Side-chain swaps in a nanobody against a bacterial four-helix bundle

The target is a bacterial four-helix bundle protein with this sequence: MCTLAEPSTLQKKAEIFLEKDVYPLLKNFPQSEKFSLSQEIKQSCFKLIRASVMANNLKVVKKRVEWLEEADAEKTLLLVLFGVARTQKYITQKKLL

The starting design is a nanobody (VHH) of 121 residues: QVQLQESGGGLEQPGGSLRLSCATSGVTGPIKVLGWYRQAPGKQRELVATFYNGDLIVYADFVEGRFTISRDNAKNTVYLQMNGLRPEDTAVYYCHAIIYNSATGRYRKYWGQGTQVTVSS

Predicted structure:
């Protein structure tokens, strides 16, 4: 088994988070949120994954750091979005990240 | 560039009150998140209260109605009114923002320097 580019730990964690935590939680969101809060959460997850892929694949250290900073911002935004969801009582879960 | 400057921390007795302020400057794009985190010794930094997308407010469960976040857009300042202070509220309180950079199309996270809040009996 040889992979030419292993996913980074950040990339793998973000992909698993989307698959195992985010999609199941979004099933419980009302349809009125489909193009608002639910979409915002999915898009932030996609941006986190994209930033992780870029940081993993770029060779220039300065550029990798810039993408990791974006990933950190998206992770923080996701935590706030789950706070909104909890305030609206769409979820009752403790911390997810 | 973007600067967040906290003030208003100090020493209080249990049941007392404090008002924290965070002045923002250098902001050239839309603010997505603006609010407060705290970090007690030996603990991870945790959300206290924040504005999301201008109008929505999120409070941590431990706030239990004791703290109120507010803002004055004319002064570019966000406030945290802290009432019913408890010893477990002792921490460094940080102003925090996530701001859109239109030149790069990306969000970026910013922190203030922190202000100490100490509650002792």
């Amino acid at each position: 088994m040889c992979t030419l580019a292993e996913p980074s730990t950040l990339q793998k964690k973000a992909e698993i988070f989307l698959e195992k935590d985010v999609y199941p939680l979004l099933k419980n969101f009302p349809q009125s949120e489909k193009f608002s809060l639910s979409q915002e959460i999915k898009q932030s997850c996609f941006k986190l994954i994209r930033a992780s892929v870029m940081a993993n694949n770029l060779k220039v250290v300065k550029k990798r750091v810039e993408w990791l900073e974006e990933a950190d911002a998206e992770k923080t935004l996701l935590l706030v979005l789950f706070g909104v969801a909890r305030t609206q009582k769409y979820i009752t879960q403790k911390k997810l990240l | 560039q973007v600067q967040l400057q906290e003030s208003g921390g100090g020493l209080e007795q249990p049941g007392g009150s404090l008002r924290l302020s965070c002045a923002t400057s250098g902001v050239t794009g839309p603010i997505k998140v603006l609010g407060w985190y705290r970090q007690a010794p030996g603990k991870q930094r945790e959300l206290v209260a924040t504005f999301y997308n201008g109008d929505l407010i999120v409070y941590a469960d431990f706030v239990e109605g004791r703290f109120t976040i507010s803002r004055d857009n004319a002064k570019n300042t966000v406030y945290l009114q802290m009432n019913g202070l408890r010893p477990e509220d002792t921490a460094v309180y940080y102003c925090h923002a996530i701001i859109y950079n239109s030149a790069t199309g990306r969000y970026r996270k910013y922190w203030g320097q922190g202000t100490q809040v100490t509650v002792s009996s």

Every structure and outcome here is computed, and no binding has been measured. Residues are numbered sequentially along each chain, not by an antibody scheme.

The nanobody starts out lying against the target's helices. In CDR1, its Lys32 forms a salt bridge with target Glu40 and touches Leu77, while its Val33 rests on Val80. In CDR2, Thr50 also meets target Val80, Tyr52 covers target Leu77, Val80, Leu81 and Val84, and Val58 sits against target Gly83 and Val84. In CDR3, Ile98 contacts target Thr76 and Leu77, and Arg106 lies along target Trp67 and pairs with Glu70. The binder's Lys109 pairs with target Asp72, touches Ala73 and hydrogen-bonds to Thr76.

Each variant makes one swap in the binder and is compared with the best design so far, initially the starting design.

1. What does Arg108Phe, in CDR3, do to binding? Prediction: The variant scores below the starting design. Arg108 only grazes target Glu69 and Ala73, yet with phenylalanine the complex cannot be modelled with confidence. A positive charge may suit the neighborhood of Glu69 better than an aromatic ring does, even without close contact.

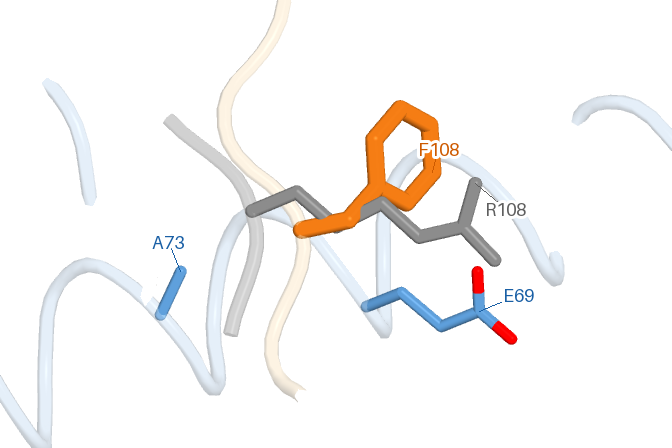
Arg108Phe beside target Glu69 and Ala73, with the old side chain in gray, the new one in orange and target residues in blue. Only one of the repeated predictions is pictured each time, with dashes for its possible hydrogen bonds; the description keeps to bonds found in a majority of the models.

2. How does Lys109Arg, which keeps the charge at this CDR3 position, fare? Prediction: The swap is expected to hurt. Lysine pairs with target Asp72, lies against Ala73 and hydrogen-bonds to Thr76, whereas the arginine variant finds no reliable placement. Charge alone is apparently not enough, and the broad guanidinium group may be too bulky here.

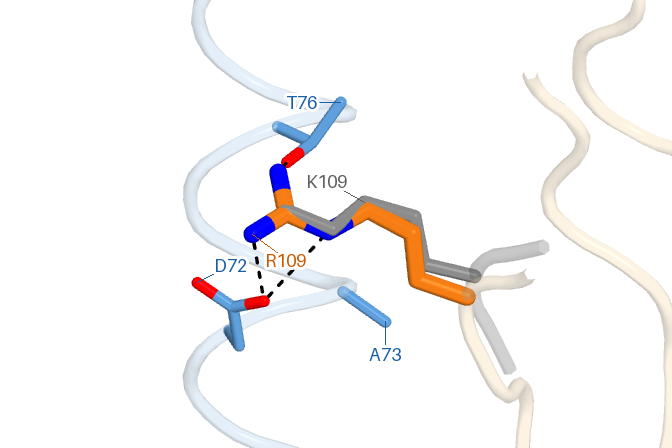
Lys109Arg with target Asp72, Ala73 and Thr76.

3. What follows from Ile98Lys in CDR3? Prediction: It is predicted to diminish binding. Isoleucine rests on target Thr76 and Leu77, and with lysine the binding arrangement becomes uncertain. Burying a charge against this largely nonpolar surface would mean stripping away its water with little in return, a likely reason for the loss.

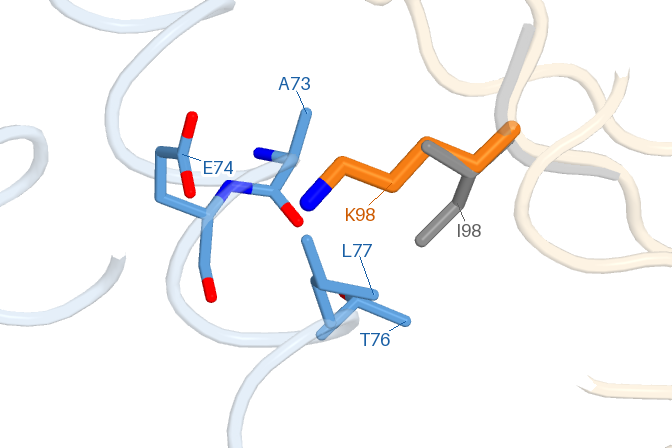
Ile98Lys laid onto the earlier design's pose, near target Ala73, Glu74, Thr76 and Leu77.

4. What happens with Tyr52Arg in CDR2? Prediction: This variant scores below the starting design. The tyrosine ring spreads over target Leu77, Val80, Leu81 and Val84, while arginine yields no dependable model of the complex. A flexible, charged side chain is probably a poor substitute for a flat ring on such a hydrophobic patch.

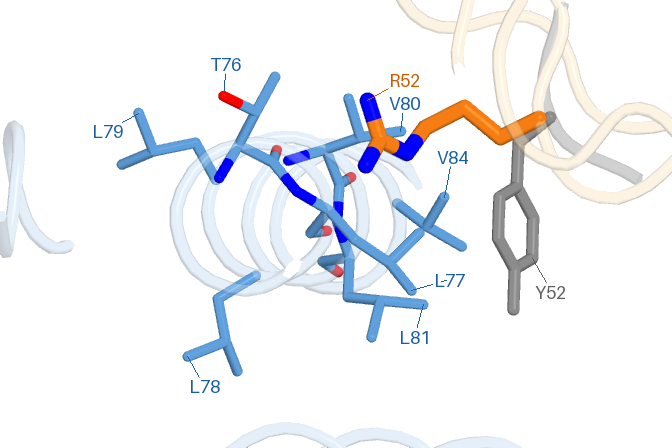
Tyr52Arg laid onto the earlier design's pose, with target residues including Leu77, Val80, Leu81 and Val84.

5. And Tyr52Val, at the same position? Prediction: Valine is also expected to hurt. It is nonpolar like the target patch, but its placement is too uncertain to assign contacts. It is probably too short to span the surface from target Leu77 to Val84 as tyrosine does. Together, the swaps at 52 suggest that breadth matters as well as hydrophobicity.

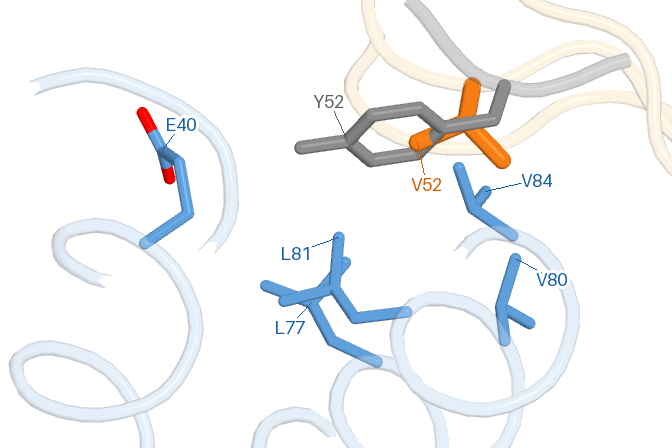
Tyr52Val with target Glu40, Leu77, Val80, Leu81 and Val84.

6. What is the effect of Tyr107Phe in CDR3? Prediction: The swap is predicted to diminish binding. Tyr107 only brushes target Lys47, Glu70, Ala73 and Glu74, and without its hydroxyl the nanobody has no convincing position on the target. These neighbors are mostly charged, so a wholly nonpolar ring may suit them less well.

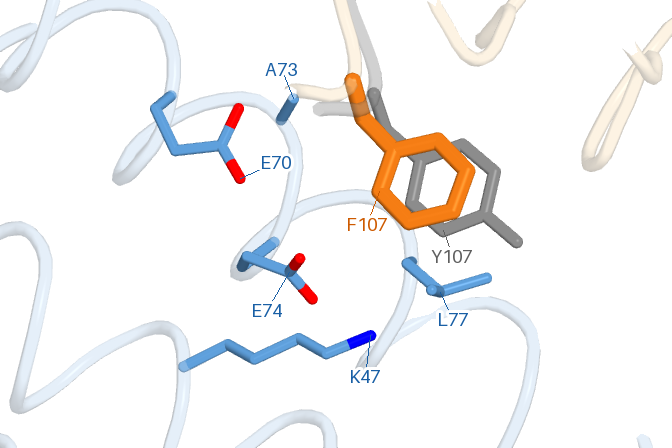
Tyr107Phe among target Lys47, Glu70, Ala73, Glu74 and Leu77.

7. How does Tyr107Arg compare? Prediction: It is predicted to boost binding, and it becomes the best design so far. Where tyrosine makes only glancing contact, arginine forms a salt bridge with target Glu74 and leans on Leu77. It also brings a like charge close to target Lys47, a cost that the new contacts seem to outweigh. Arg107 is carried forward.

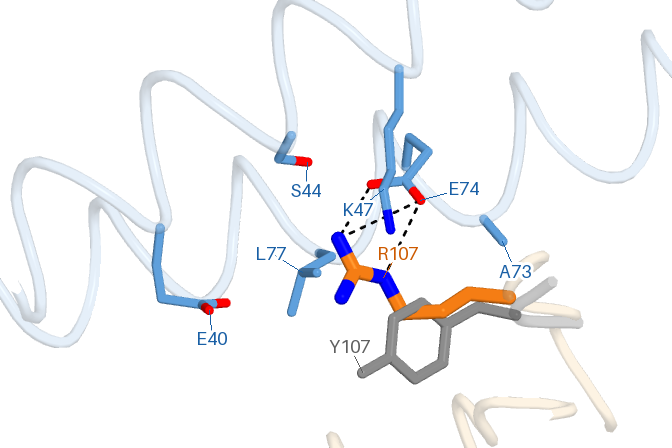
Tyr107Arg with target Glu40, Ser44, Lys47, Ala73, Glu74 and Leu77.

8. What does Leu56Phe do in CDR2? Prediction: The variant scores far below the best design so far. Leu56 makes only slight contact with target Val84, and with phenylalanine no trustworthy complex emerges. The rigid ring might crowd the target or disturb CDR2, but so light a contact does not explain so large a drop.

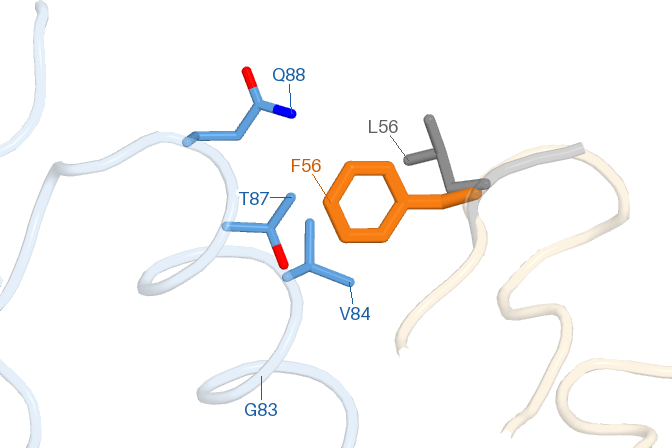
Leu56Phe laid onto the earlier design's pose, near target Gly83, Val84, Thr87 and Gln88.

9. What comes of Ile98Leu, which exchanges one isomer for another? Prediction: It is expected to hurt. In the best design so far, isoleucine touches target Ala73, Thr76 and Leu77, but leucine keeps only Leu77. Salt bridges elsewhere also go, from binder Asp61 to target Arg86 and from binder Arg108 to target Glu69. Isoleucine branches closer to the backbone, which may give it a better fit against the helix.

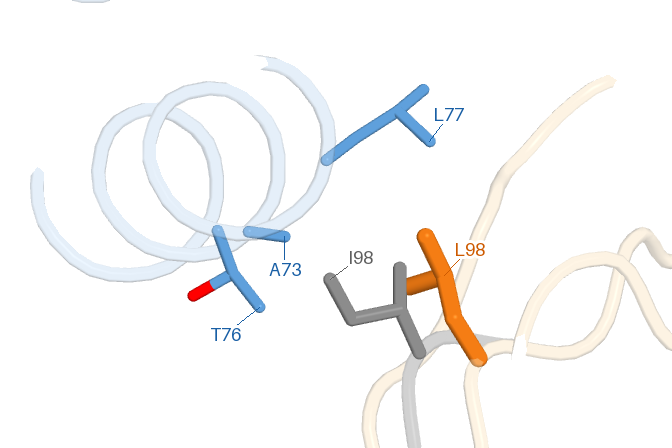
Ile98Leu against target Ala73, Thr76 and Leu77.

10. How does the design respond to Arg106Val in CDR3? Prediction: It scores about level with the best design so far, so Arg106 stays. Valine gives up the contact with target Trp67 and the salt bridge with Glu70, though it still touches Glu70. Meanwhile binder Arg108 gains a hydrogen bond to the backbone of target Glu66. Either that compensates, or the lost contacts contribute little.

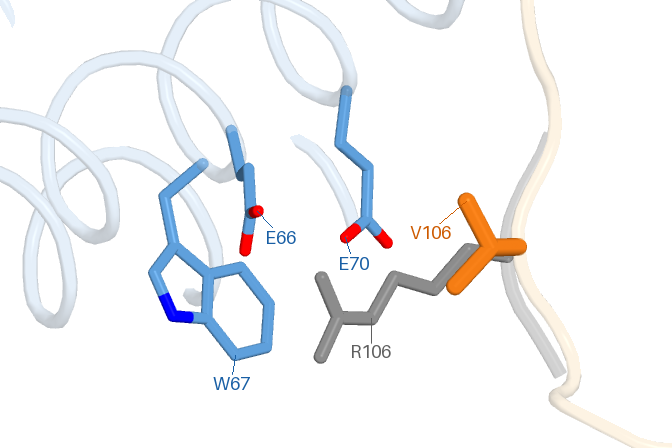
Arg106Val near target Glu66, Trp67 and Glu70.

11. What about Ser102Arg, also in CDR3? Prediction: The score is essentially unchanged, and the swap is not kept. Neither serine nor arginine makes lasting contact with the target. An extra positive charge seems to offer little when it has no partner within reach.

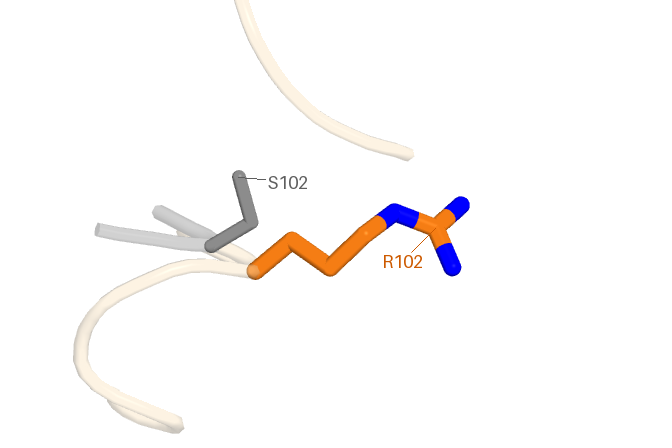
Ser102Arg, with no target residue close enough to be drawn.

12. What does reversing a charge with Arg106Glu do? Prediction: It is predicted to diminish binding sharply. Arginine lies on target Trp67 and pairs with Glu70, while the glutamate variant settles into no credible arrangement. Since neutral valine is tolerated, the likely cause is repulsion from target Glu70 and nearby acids, more than the missing salt bridge.

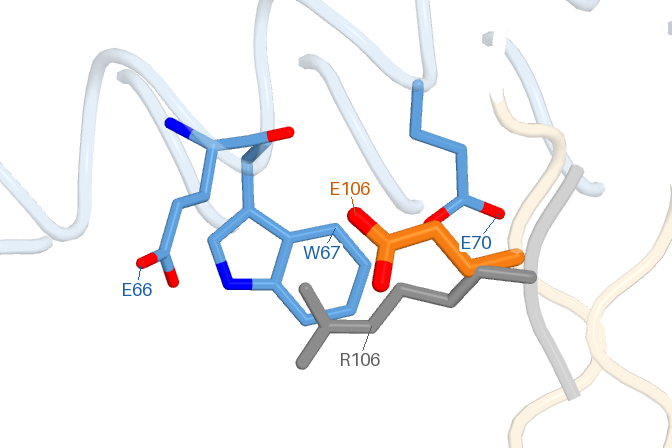
Arg106Glu laid onto the earlier design's pose, near target Glu66, Trp67 and Glu70.

13. How does Tyr100Thr, in CDR3, turn out? Prediction: The variant scores far above the best design so far and takes its place. Neither tyrosine nor threonine holds a consistent contact with the target, so the contacts do not explain the gain. The smaller, beta-branched residue may help CDR3 adopt its bound shape, but that is conjecture. Thr100 is carried forward with Arg107.

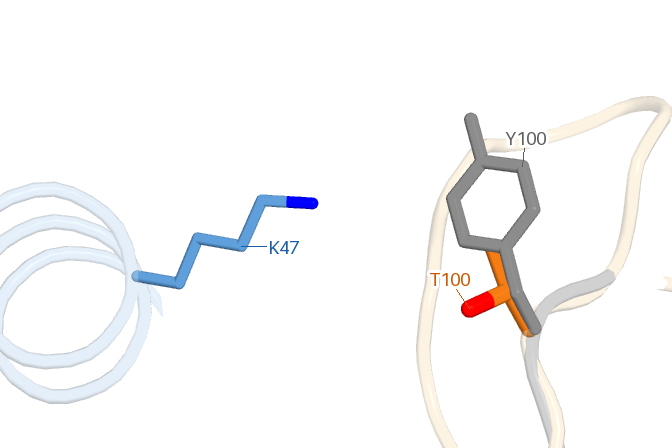
Tyr100Thr with target Lys47.

14. What is the result of Val33Phe in CDR1? Prediction: It is expected to hurt badly. Valine sits against target Val80, and with phenylalanine the nanobody can no longer be placed reliably. Binder Thr50 and Tyr52 also gather around that target residue, so there is probably no room for a large ring.

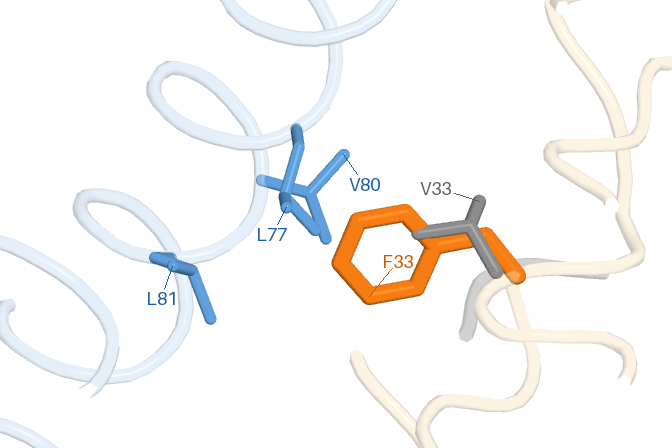
Val33Phe facing target Leu77, Val80 and Leu81.

15. How does Ile98Leu fare now that Thr100 is present? Prediction: Again it scores below the best design so far. Isoleucine contacts target Thr76 and Leu77, while leucine contacts Ala73 and Leu77. Binder Arg107 gains a backbone hydrogen bond to target Glu70, but binder Lys109 no longer lies against target Asp72. In both backgrounds leucine loses Thr76, which suggests that isoleucine's shape matters for reaching it.

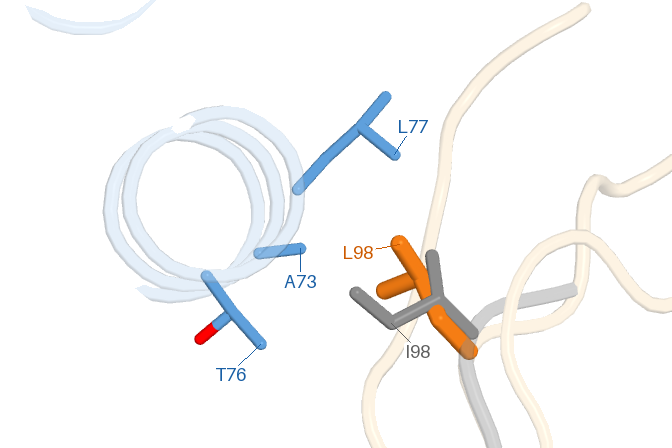
Ile98Leu in the Thr100 background, with target Ala73, Thr76 and Leu77.

16. What does Lys109Asn do? Prediction: It is predicted to boost binding, and the variant becomes the best design so far. Lysine's salt bridge with target Asp72 gives way to hydrogen bonds from asparagine to both the side chain and the backbone of Asp72. The hydrogen bond to Thr76 and the contact with Ala73 remain. Elsewhere, binder Lys32 gains contact with target Leu77, and binder Arg106 loses its salt bridge with target Glu70. A compact amide, able to donate and accept hydrogen bonds, seems to fit here better than a long cation. Asn109 is carried forward.

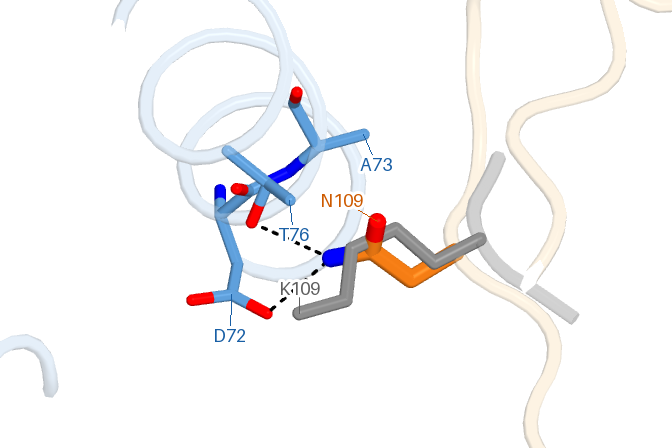
Lys109Asn with target Asp72, Ala73 and Thr76.

17. What happens with Asn109Asp, a change from amide to acid? Prediction: The swap is expected to hurt. Aspartate touches target Ala73 and hydrogen-bonds to its backbone, but asparagine's bonds to Asp72 and Thr76 are gone. Although similar in size, aspartate lacks the amide's donor group and puts a negative charge beside target Asp72, which probably accounts for the loss.

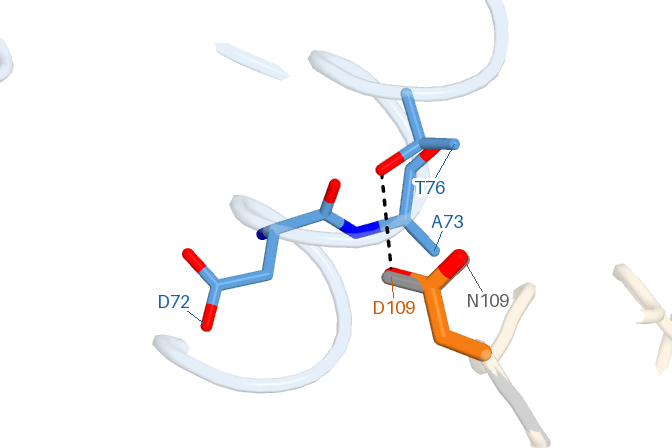
Asn109Asp with target Asp72, Ala73 and Thr76.

18. How does Arg106Thr compare? Prediction: It makes no appreciable difference to the score, and Arg106 stays. In this background arginine touches target Trp67 and Glu70 without a salt bridge. Threonine keeps only the Glu70 contact, while binder Arg108 comes to rest against target Glu69. As with valine, the position seems to accept a small neutral residue.

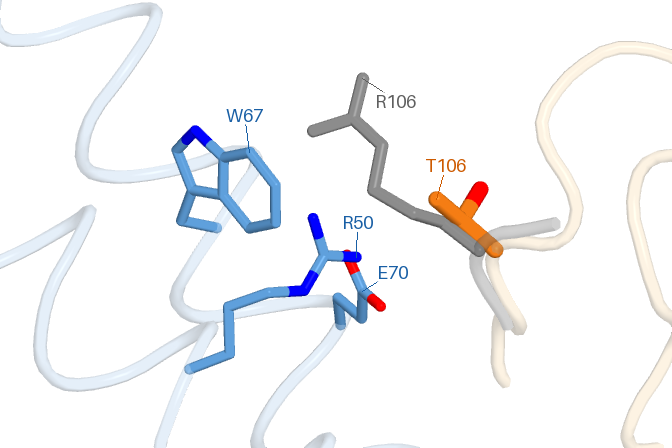
Arg106Thr near target Arg50, Trp67 and Glu70.

The best design overall carries Tyr100Thr, Tyr107Arg and Lys109Asn. It scores far above the starting design, and its interface is predicted with confidence. Its sequence is: QVQLQESGGGLEQPGGSLRLSCATSGVTGPIKVLGWYRQAPGKQRELVATFYNGDLIVYADFVEGRFTISRDNAKNTVYLQMNGLRPEDTAVYYCHAIITNSATGRRRNYWGQGTQVTVSS

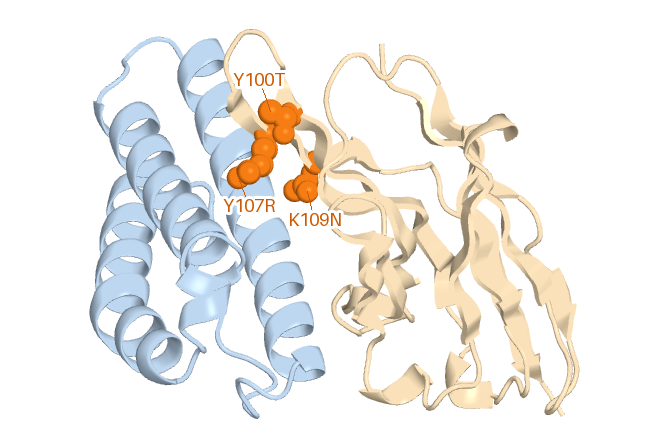
The whole final complex, with the target in pale blue, the binder in pale orange and the side chains that differ from the start as orange spheres.

The predictions favor a binder that fits closely over the target's hydrophobic stretch of Leu77, Val80, Leu81 and Val84. That means a broad ring at binder position 52, as tyrosine provides, a small nonpolar residue at 33 and isoleucine at 98 against target Thr76 and Leu77. Binder Thr50 and Val58 add to this surface, though neither is varied here.

Around that core, the predictions favor positive and polar side chains facing the target's acids. In the final model, binder Arg107 pairs with target Glu40 and Glu74, Lys32 with target Glu40, and Arg108 with target Glu69. At 109 a neutral amide does best, hydrogen-bonding to target Asp72 and Thr76. The binder's Gly105 backbone also bonds to target Lys47, and its framework Asp61 pairs with target Lys94. Position 106 accepts arginine, valine or threonine, and threonine is strongly preferred to tyrosine at 100 despite making no lasting contact.

The predictions argue against phenylalanine at binder positions 33, 56, 107 and 108, and against a positive charge at 52 or 98. They also disfavor an acid at 106 or 109, valine at 52, and the seemingly conservative choices of leucine at 98 and arginine at 109.